# A nanobody against the ubiquitin-like domain of zebrafish RBCK1

Our target is the ubiquitin-like domain of RanBP-type and C3HC4-type zinc finger-containing protein 1 (RBCK1) from Danio rerio: LAVVVEDASSSCCVSVKVFPHSTIGALKQQVFSDYGFHPRVQRWVIGQSLCSDHRSLASYGVQRDGDTAFLYLISAR

We start from this nanobody: DVQLQASGGGSVQAGGSLRLSCVASQNISNILNLGWYRQVPGSQRERVALILGGETDYAGSVEGRFTISRDNAKNSIYLQMNNLKPEDSAVYYCRAFGSGEYWGQGTQVTVSS

A model of the two together, with the target as the first chain:
Amino acid sequence: LAVVVEDASSSCCVSVKVFPHSTIGALKQQVFSDYGFHPRVQRWVIGQSLCSDHRSLASYGVQRDGDTAFLYLISAR
Amino acid sequence: DVQLQASGGGSVQAGGSLRLSCVASQNISNILNLGWYRQVPGSQRERVALILGGETDYAGSVEGRFTISRDNAKNSIYLQMNNLKPEDSAVYYCRAFGSGEYWGQGTQVTVSS
Repeated sequence: LAVVVEDASSSCCVSVKVFPHSTIGALKQQVFSDYGFHPRVQRWVIGQSLCSDHRSLASYGVQRDGDTAFLYLISAR
Repeated sequence: DVQLQASGGGSVQAGGSLRLSCVASQNISNILNLGWYRQVPGSQRERVALILGGETDYAGSVEGRFTISRDNAKNSIYLQMNNLKPEDSAVYYCRAFGSGEYWGQGTQVTVSS
């Protein structure tokens, strides 16, 4: 899965190994473990959808490693 | 293909207010993710305000002073900027994104002390 990560002043692209049946919540935990971004500041966008934690990547149409997702890092509250 | 037209910039004194507008060439009710960004020449572009689906987020430097909104009936995106400071001077760009990505041409905001 190609992930375009954007914070307030920059963006970059990283590859994240995923399984289509995994939930967005699990993906947030994986990213926290691998990159240190707390799940509460992660907002995942696939297509037009702001993703819900309980839904799978497959439910948003992610099938293969070649798909693209967007991760927006927002302000901590 | 969506084109965004930004307007509402100008010169104001510190403490003043401006409202930026961004009008889309097509209906944007299906575009759920919108933003306003700003750039000072020679610096990286900064994300100022964001709508992601139904959530909003603001850069810390503008929190409490700026408000992003949308009006689907007018195909418009707004940034209400209150209590402006000289450091808010920049070219402001609107963005619509999701299954595509579209940027406005920019509107200059200049805040004098």

On the target, the site combines strand residues, including Glu6, Arg43, Val45, Phe70 and Tyr72, with loops around Ala8, Gln48 to Leu50, and Ile74 to Arg77. The nanobody meets it with both CDR and framework residues, numbered here sequentially rather than by an antibody scheme.

Every structure and binding outcome you will meet is computed; none is measured. Each candidate is compared with the working design, the best we have at that point.

## CDR2 and the charged contacts

We begin with Arg95Ser in the nanobody's CDR3, where the arginine forms a salt bridge with target Glu6. The predicted loss is large, and the model finds no reliable pose. Serine is short and neutral, so the missing charge pair is the likely cause.

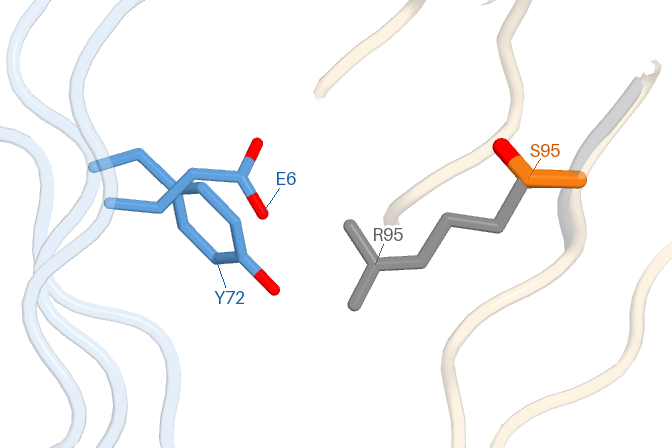
Arg95Ser, overlaid on the earlier pose near Glu6 and Tyr72, with the old side chain gray, the new one orange and target residues blue. The close-ups each come from a single predicted structure, whose polar contacts are dashed; the text goes by what most predictions agree on, which may be fewer bonds.

Next comes Leu52Gln/Asp57Glu, both in CDR2. Leu52 rests against the target's Arg43, Leu50 and Tyr72, while Asp57 lies against target Ile74 and hydrogen-bonds to the Ser75 backbone. This candidate scores far below the working design and cannot be placed with confidence. A polar amide may suit the greasy patch poorly, or the longer acid may overshoot its partner.

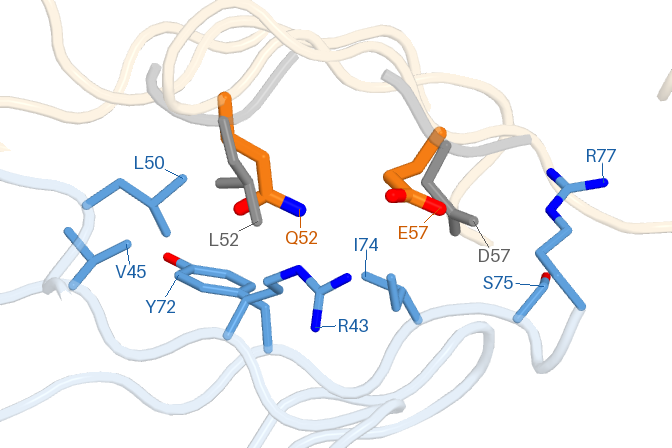
Leu52Gln/Asp57Glu, overlaid on the earlier pose beside target Arg43, Leu50, Tyr72, Ile74 and Ser75.

Asp57Arg/Arg95Lys changes the nanobody's partners for target Ser75 and Glu6 together. By the model, it is much less likely to bind, and no convincing complex emerges. Lysine keeps the charge at 95, so we might suspect the charge reversal at 57, near target Arg43 and Arg77, though this pair cannot settle it.

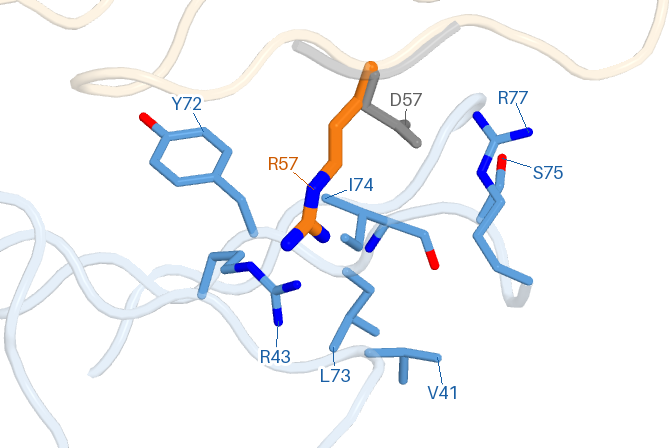
Asp57Arg, overlaid on the earlier pose near target Arg43, Ile74, Ser75 and Arg77.

Now take Leu50Gly/Leu52Ile. The nanobody's own Leu50 only grazes target Tyr72, beside the patch that Leu52 covers. The pair is predicted to diminish binding sharply, leaving the pose uncertain. Glycine may loosen the support under CDR2, or isoleucine's branching may alter the fit.

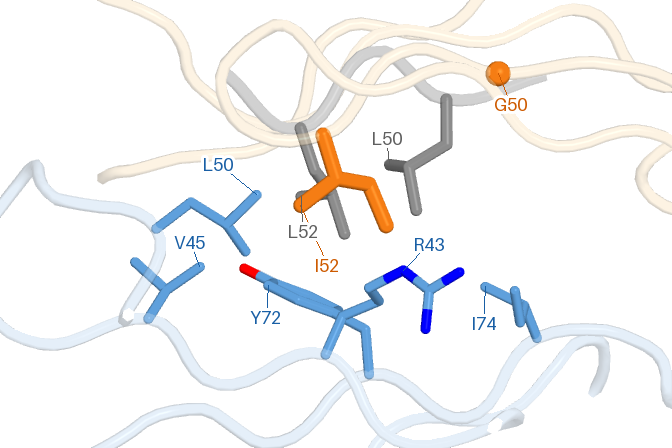
Leu50Gly/Leu52Ile in the nanobody, with target Arg43, Val45, Leu50 and Tyr72.

Asn33Phe/Asp57Phe brings in two aromatic rings. Asn33, in CDR1, brushes the target's Val45, Gly47 and Gln48, and Asp57 holds the Ser75 backbone. We get a large predicted loss and no dependable pose. Phenylalanine cannot supply the aspartate's hydrogen bond, and either ring could be too bulky.

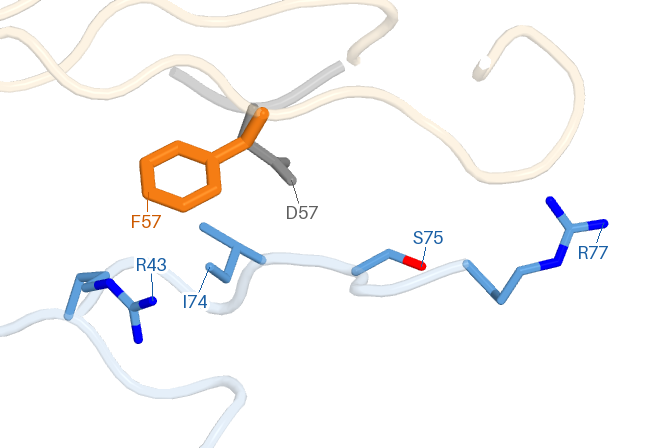
Asp57Phe, with target Arg43, Ile74, Ser75 and Arg77.

## CDR1 and CDR3

In Asn30Tyr/Gly98Leu, both original residues sit at the rim: each skims target Gln48, and Gly98 also skims Gly47. The candidate scores about level with the working design, so we leave it behind. The new side chains still hardly reach Gln48. Elsewhere, nanobody Leu32 settles against target Gln48 and Ser49, and Asp57 against Ser75, while framework Tyr37 loses its hydrogen bond to Glu6 and Arg47 its packing against Asp7. Those shifts may simply cancel.

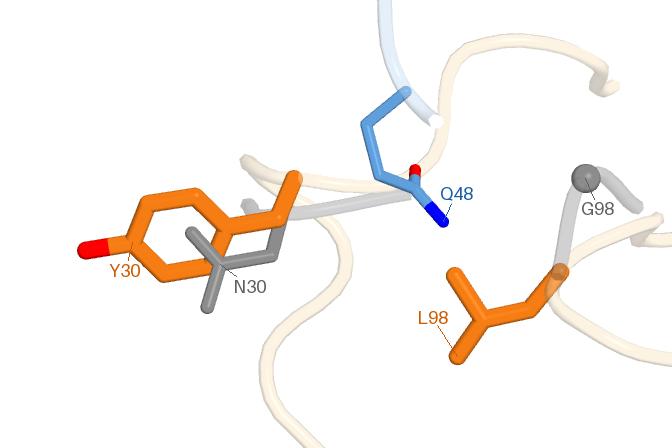
Asn30Tyr/Gly98Leu near target Gln48, with the old binder overlaid on the new pose.

Leu32Ser/Asn33Asp alters neighbouring CDR1 residues that lightly touch target Gln48 and, for Asn33, Val45 and Gly47 too. This nanobody scores far below the working design, without a trustworthy pose. Such faint contacts explain little, but losing a leucine or adding a charge near nonpolar surface could be costly.

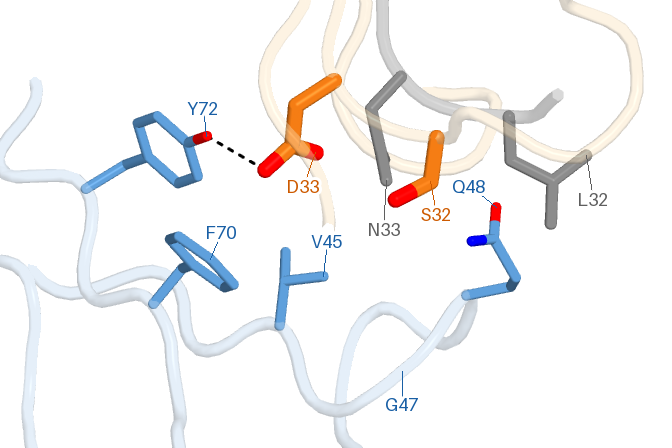
Leu32Ser/Asn33Asp, with target Val45, Gly47, Gln48, Phe70 and Tyr72.

Here is Arg95Lys by itself, at the salt bridge to target Glu6. Predicted binding is essentially unchanged, and we keep arginine. Lysine preserves the bridge; nanobody Asp57 gains packing against target Ser75, and Glu55 loses its packing against Arg43. A positive charge seems to be what position 95 needs, which points to Asp57Arg as the trouble in the earlier pair.

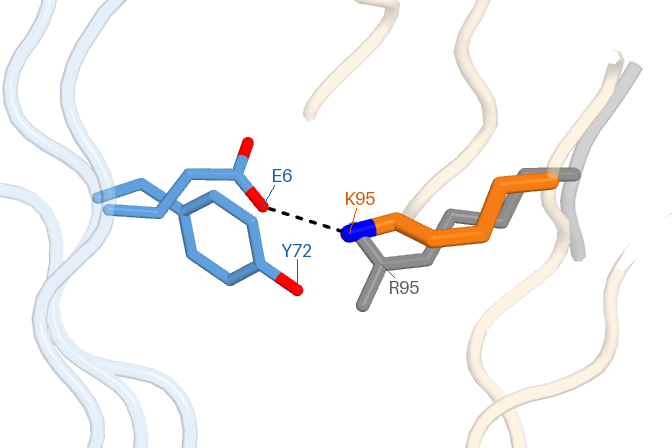
Arg95Lys, with target Glu6 and Tyr72.

## Around the target's Tyr72

Asn33Ile replaces the CDR1 amide that brushes target Val45, Gly47 and Gln48. It is predicted to boost binding, and it becomes our working design. Ile33 now packs against target Tyr72, with the same shifts at nanobody Asp57 and Glu55 that we just saw. Since those shifts brought no predicted gain before, the likely benefit is a compact hydrophobic side chain meeting the aromatic ring.

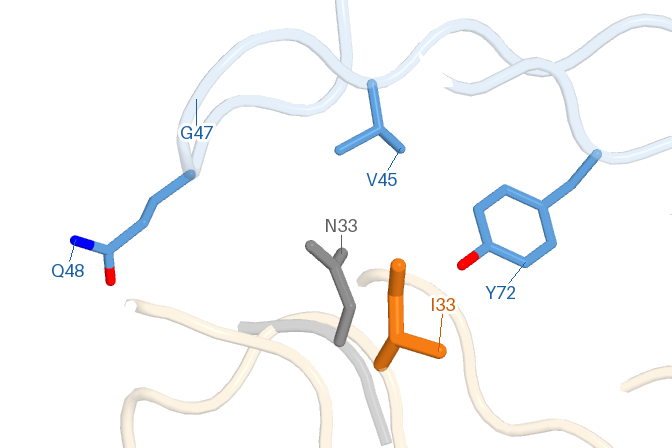
Asn33Ile, with target Val45, Gly47, Gln48 and Tyr72.

On that background we try Leu52Ile/Phe97Lys. Leu52 still covers the target's Arg43, Leu50 and Tyr72, and Phe97 in CDR3, which began against Tyr72, now lies against Phe70. By the model, this candidate is more likely to bind, so both mutations carry forward. Ile52 keeps the same partners, and Lys97 stays on Phe70, presumably using its hydrocarbon stem. Framework Tyr37 loses its packing against target Glu6. These contacts do not explain the predicted gain, and neither mutation can claim it alone. Isoleucine is tolerated here, though, casting suspicion on Leu50Gly in the earlier pair.

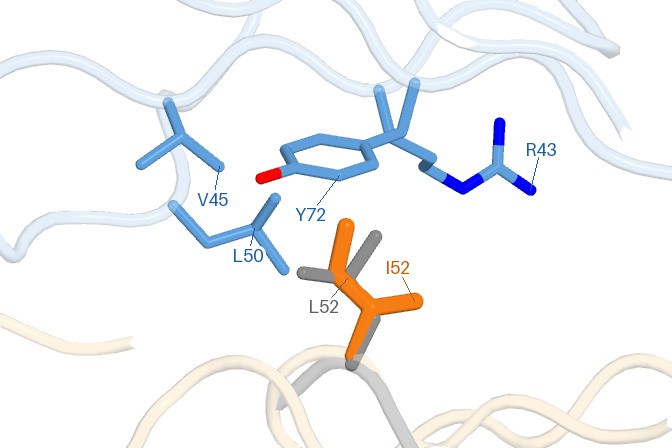
Leu52Ile, with target Arg43, Val45, Leu50 and Tyr72.

Ile33Tyr/Gly53Leu enlarges the residue on target Tyr72 and a CDR2 glycine that just reaches target Leu50. A large predicted loss follows, and the model cannot settle on a pose. Either side chain might crowd the interface, and the loop may need glycine's flexibility.

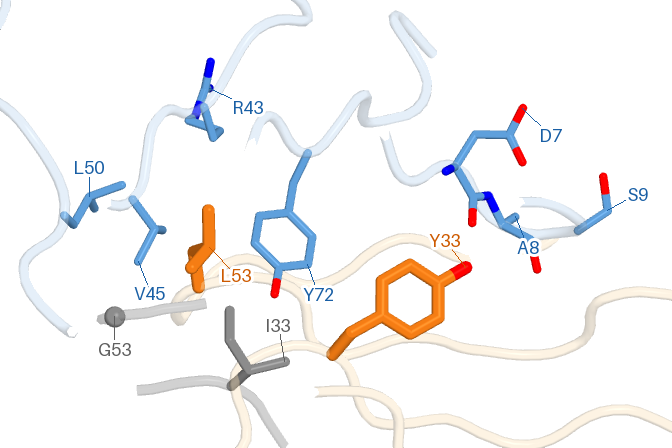
Ile33Tyr/Gly53Leu, with target Arg43, Val45, Leu50 and Tyr72 among the residues drawn.

Consider Leu32Met/Glu55Gln. Nanobody Leu32 by now rests on target Val45, and Glu55 forms a salt bridge with Arg43. The candidate is much less likely to bind, by the model, and its placement is unresolved. Methionine remains hydrophobic while glutamine gives up the charge, so the salt bridge is the more natural suspect, although the two are not separated.

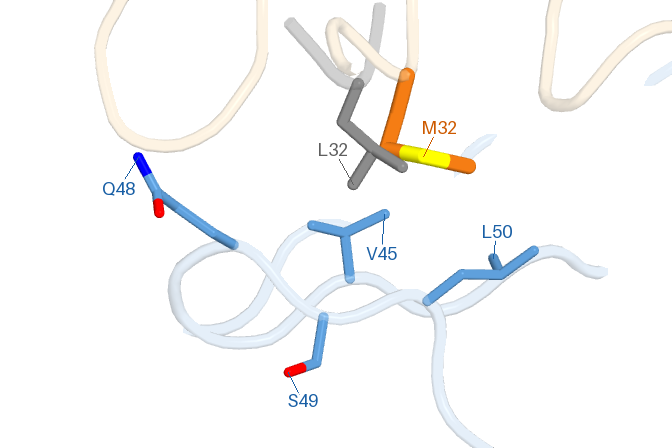
Leu32Met, with target Val45, Gln48, Ser49 and Leu50.

Ile33Trp/Lys97Ile changes the residues lying on target Tyr72 and Phe70, respectively. It scores far below the working design, with no credible pose. Every candidate with an aromatic at 33 has now fared badly, which suggests limited room. Each carried a second mutation, however, and here the branched isoleucine at 97 could be responsible.

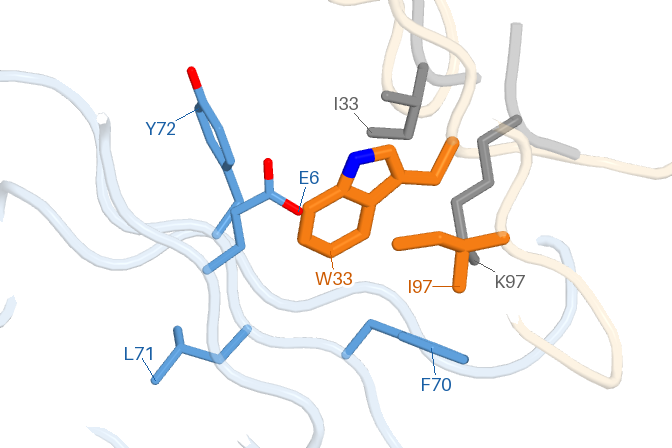
Ile33Trp/Lys97Ile, with target Glu6, Phe70, Leu71 and Tyr72.

## CDR2 and the periphery

We return to CDR2 with Ile52Asn/Asp57Glu. Ile52 sits on the target's Arg43, Leu50 and Tyr72; Asp57 nestles against Ile74 and Ser75, hydrogen-bonding to both the backbone and side chain of that serine. The mutations are predicted to diminish binding greatly, and no firm pose results. As before, an amide at 52 comes with glutamate at 57, so we cannot distinguish lost hydrophobic packing from an overlong acid.

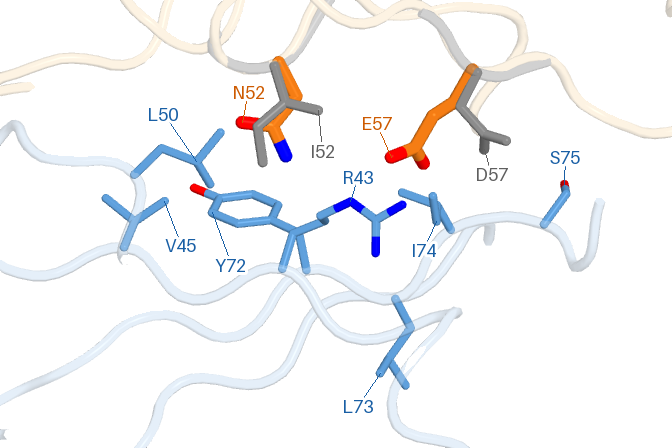
Ile52Asn/Asp57Glu, overlaid on the earlier pose beside target Arg43, Leu50, Tyr72, Ile74 and Ser75.

Glu55Arg changes only the nanobody's salt-bridge partner for target Arg43. The result is a large predicted loss, with no well-defined complex. Attraction presumably turns into repulsion. Together with the glutamine candidate, this argues for a negative charge at 55.

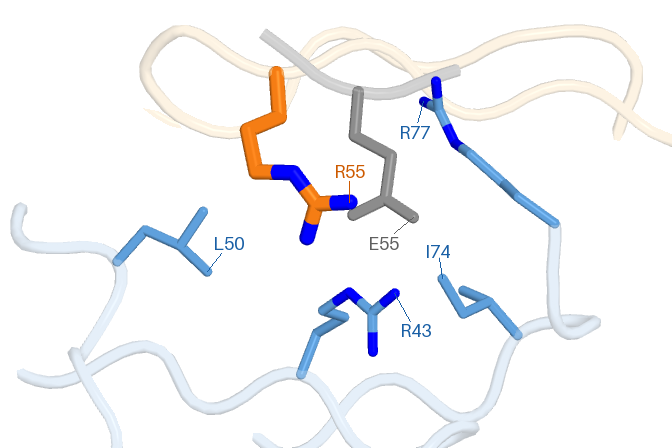
Glu55Arg, with target Arg43, Leu50, Ile74 and Arg77.

Gly54Asp/Glu101Asp involves a CDR2 and a CDR3 residue, neither in steady contact with the target. This candidate scores above the working design and takes its place. Neither aspartate makes a lasting contact, but nanobody Lys97 gains a hydrogen bond to target Tyr72. The effect may be indirect, through loop shape or overall charge, and we cannot assign it to either mutation.

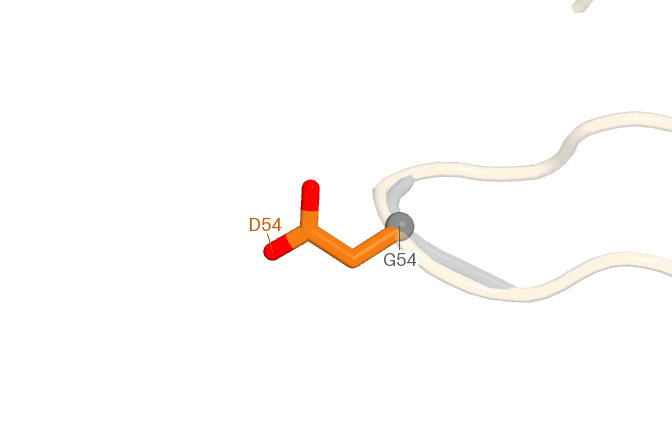
Gly54Asp, with no target residue close enough to be drawn.

## The whole interface

The best design overall carries Asn33Ile/Leu52Ile/Gly54Asp/Phe97Lys/Glu101Asp. It is far more likely to bind than the starting nanobody, by the model, although its predicted interface is only moderately confident.

Here is its sequence: DVQLQASGGGSVQAGGSLRLSCVASQNISNILILGWYRQVPGSQRERVALIIGDETDYAGSVEGRFTISRDNAKNSIYLQMNNLKPEDSAVYYCRAKGSGDYWGQGTQVTVSS

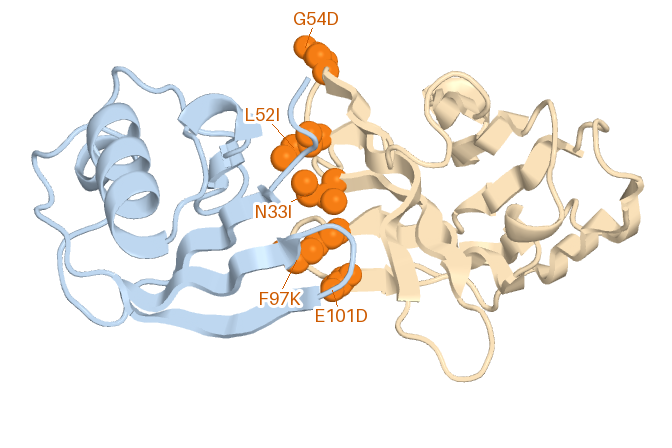
The final complex, with the target pale blue, the nanobody pale orange and the side chains that differ from the start as orange spheres.

So what does this target want? The predictions favor a hydrophobic centre, with compact aliphatic side chains at nanobody positions 33 and 52. Both meet target Tyr72, and 52 also covers Arg43 and Leu50. Beside them, Leu32 lies along target Gln48 to Leu50, and Lys97 rests on Phe70 while hydrogen-bonding to Tyr72.

Around that centre, they favor matched polar partners: arginine or lysine at 95 for target Glu6, an acid at 55 for Arg43, and the short aspartate at 57 for Ser75. Other contacts persist without being tested by mutation. Nanobody Tyr37 and Arg47 engage target Glu6, Arg47 also bonds to the backbone at Ala8 and Leu73, Tyr58 bonds to Ser75 through its own backbone, and Glu63 pairs with Arg77.

The clearest things to avoid, on these predictions, are removing the positive charge at 95 and reversing the charge at 55. On weaker evidence from paired mutations, avoid aromatics or aspartate at 33, polar amides at 52, glycine at 50, leucine at 53 and longer or bulkier replacements for Asp57.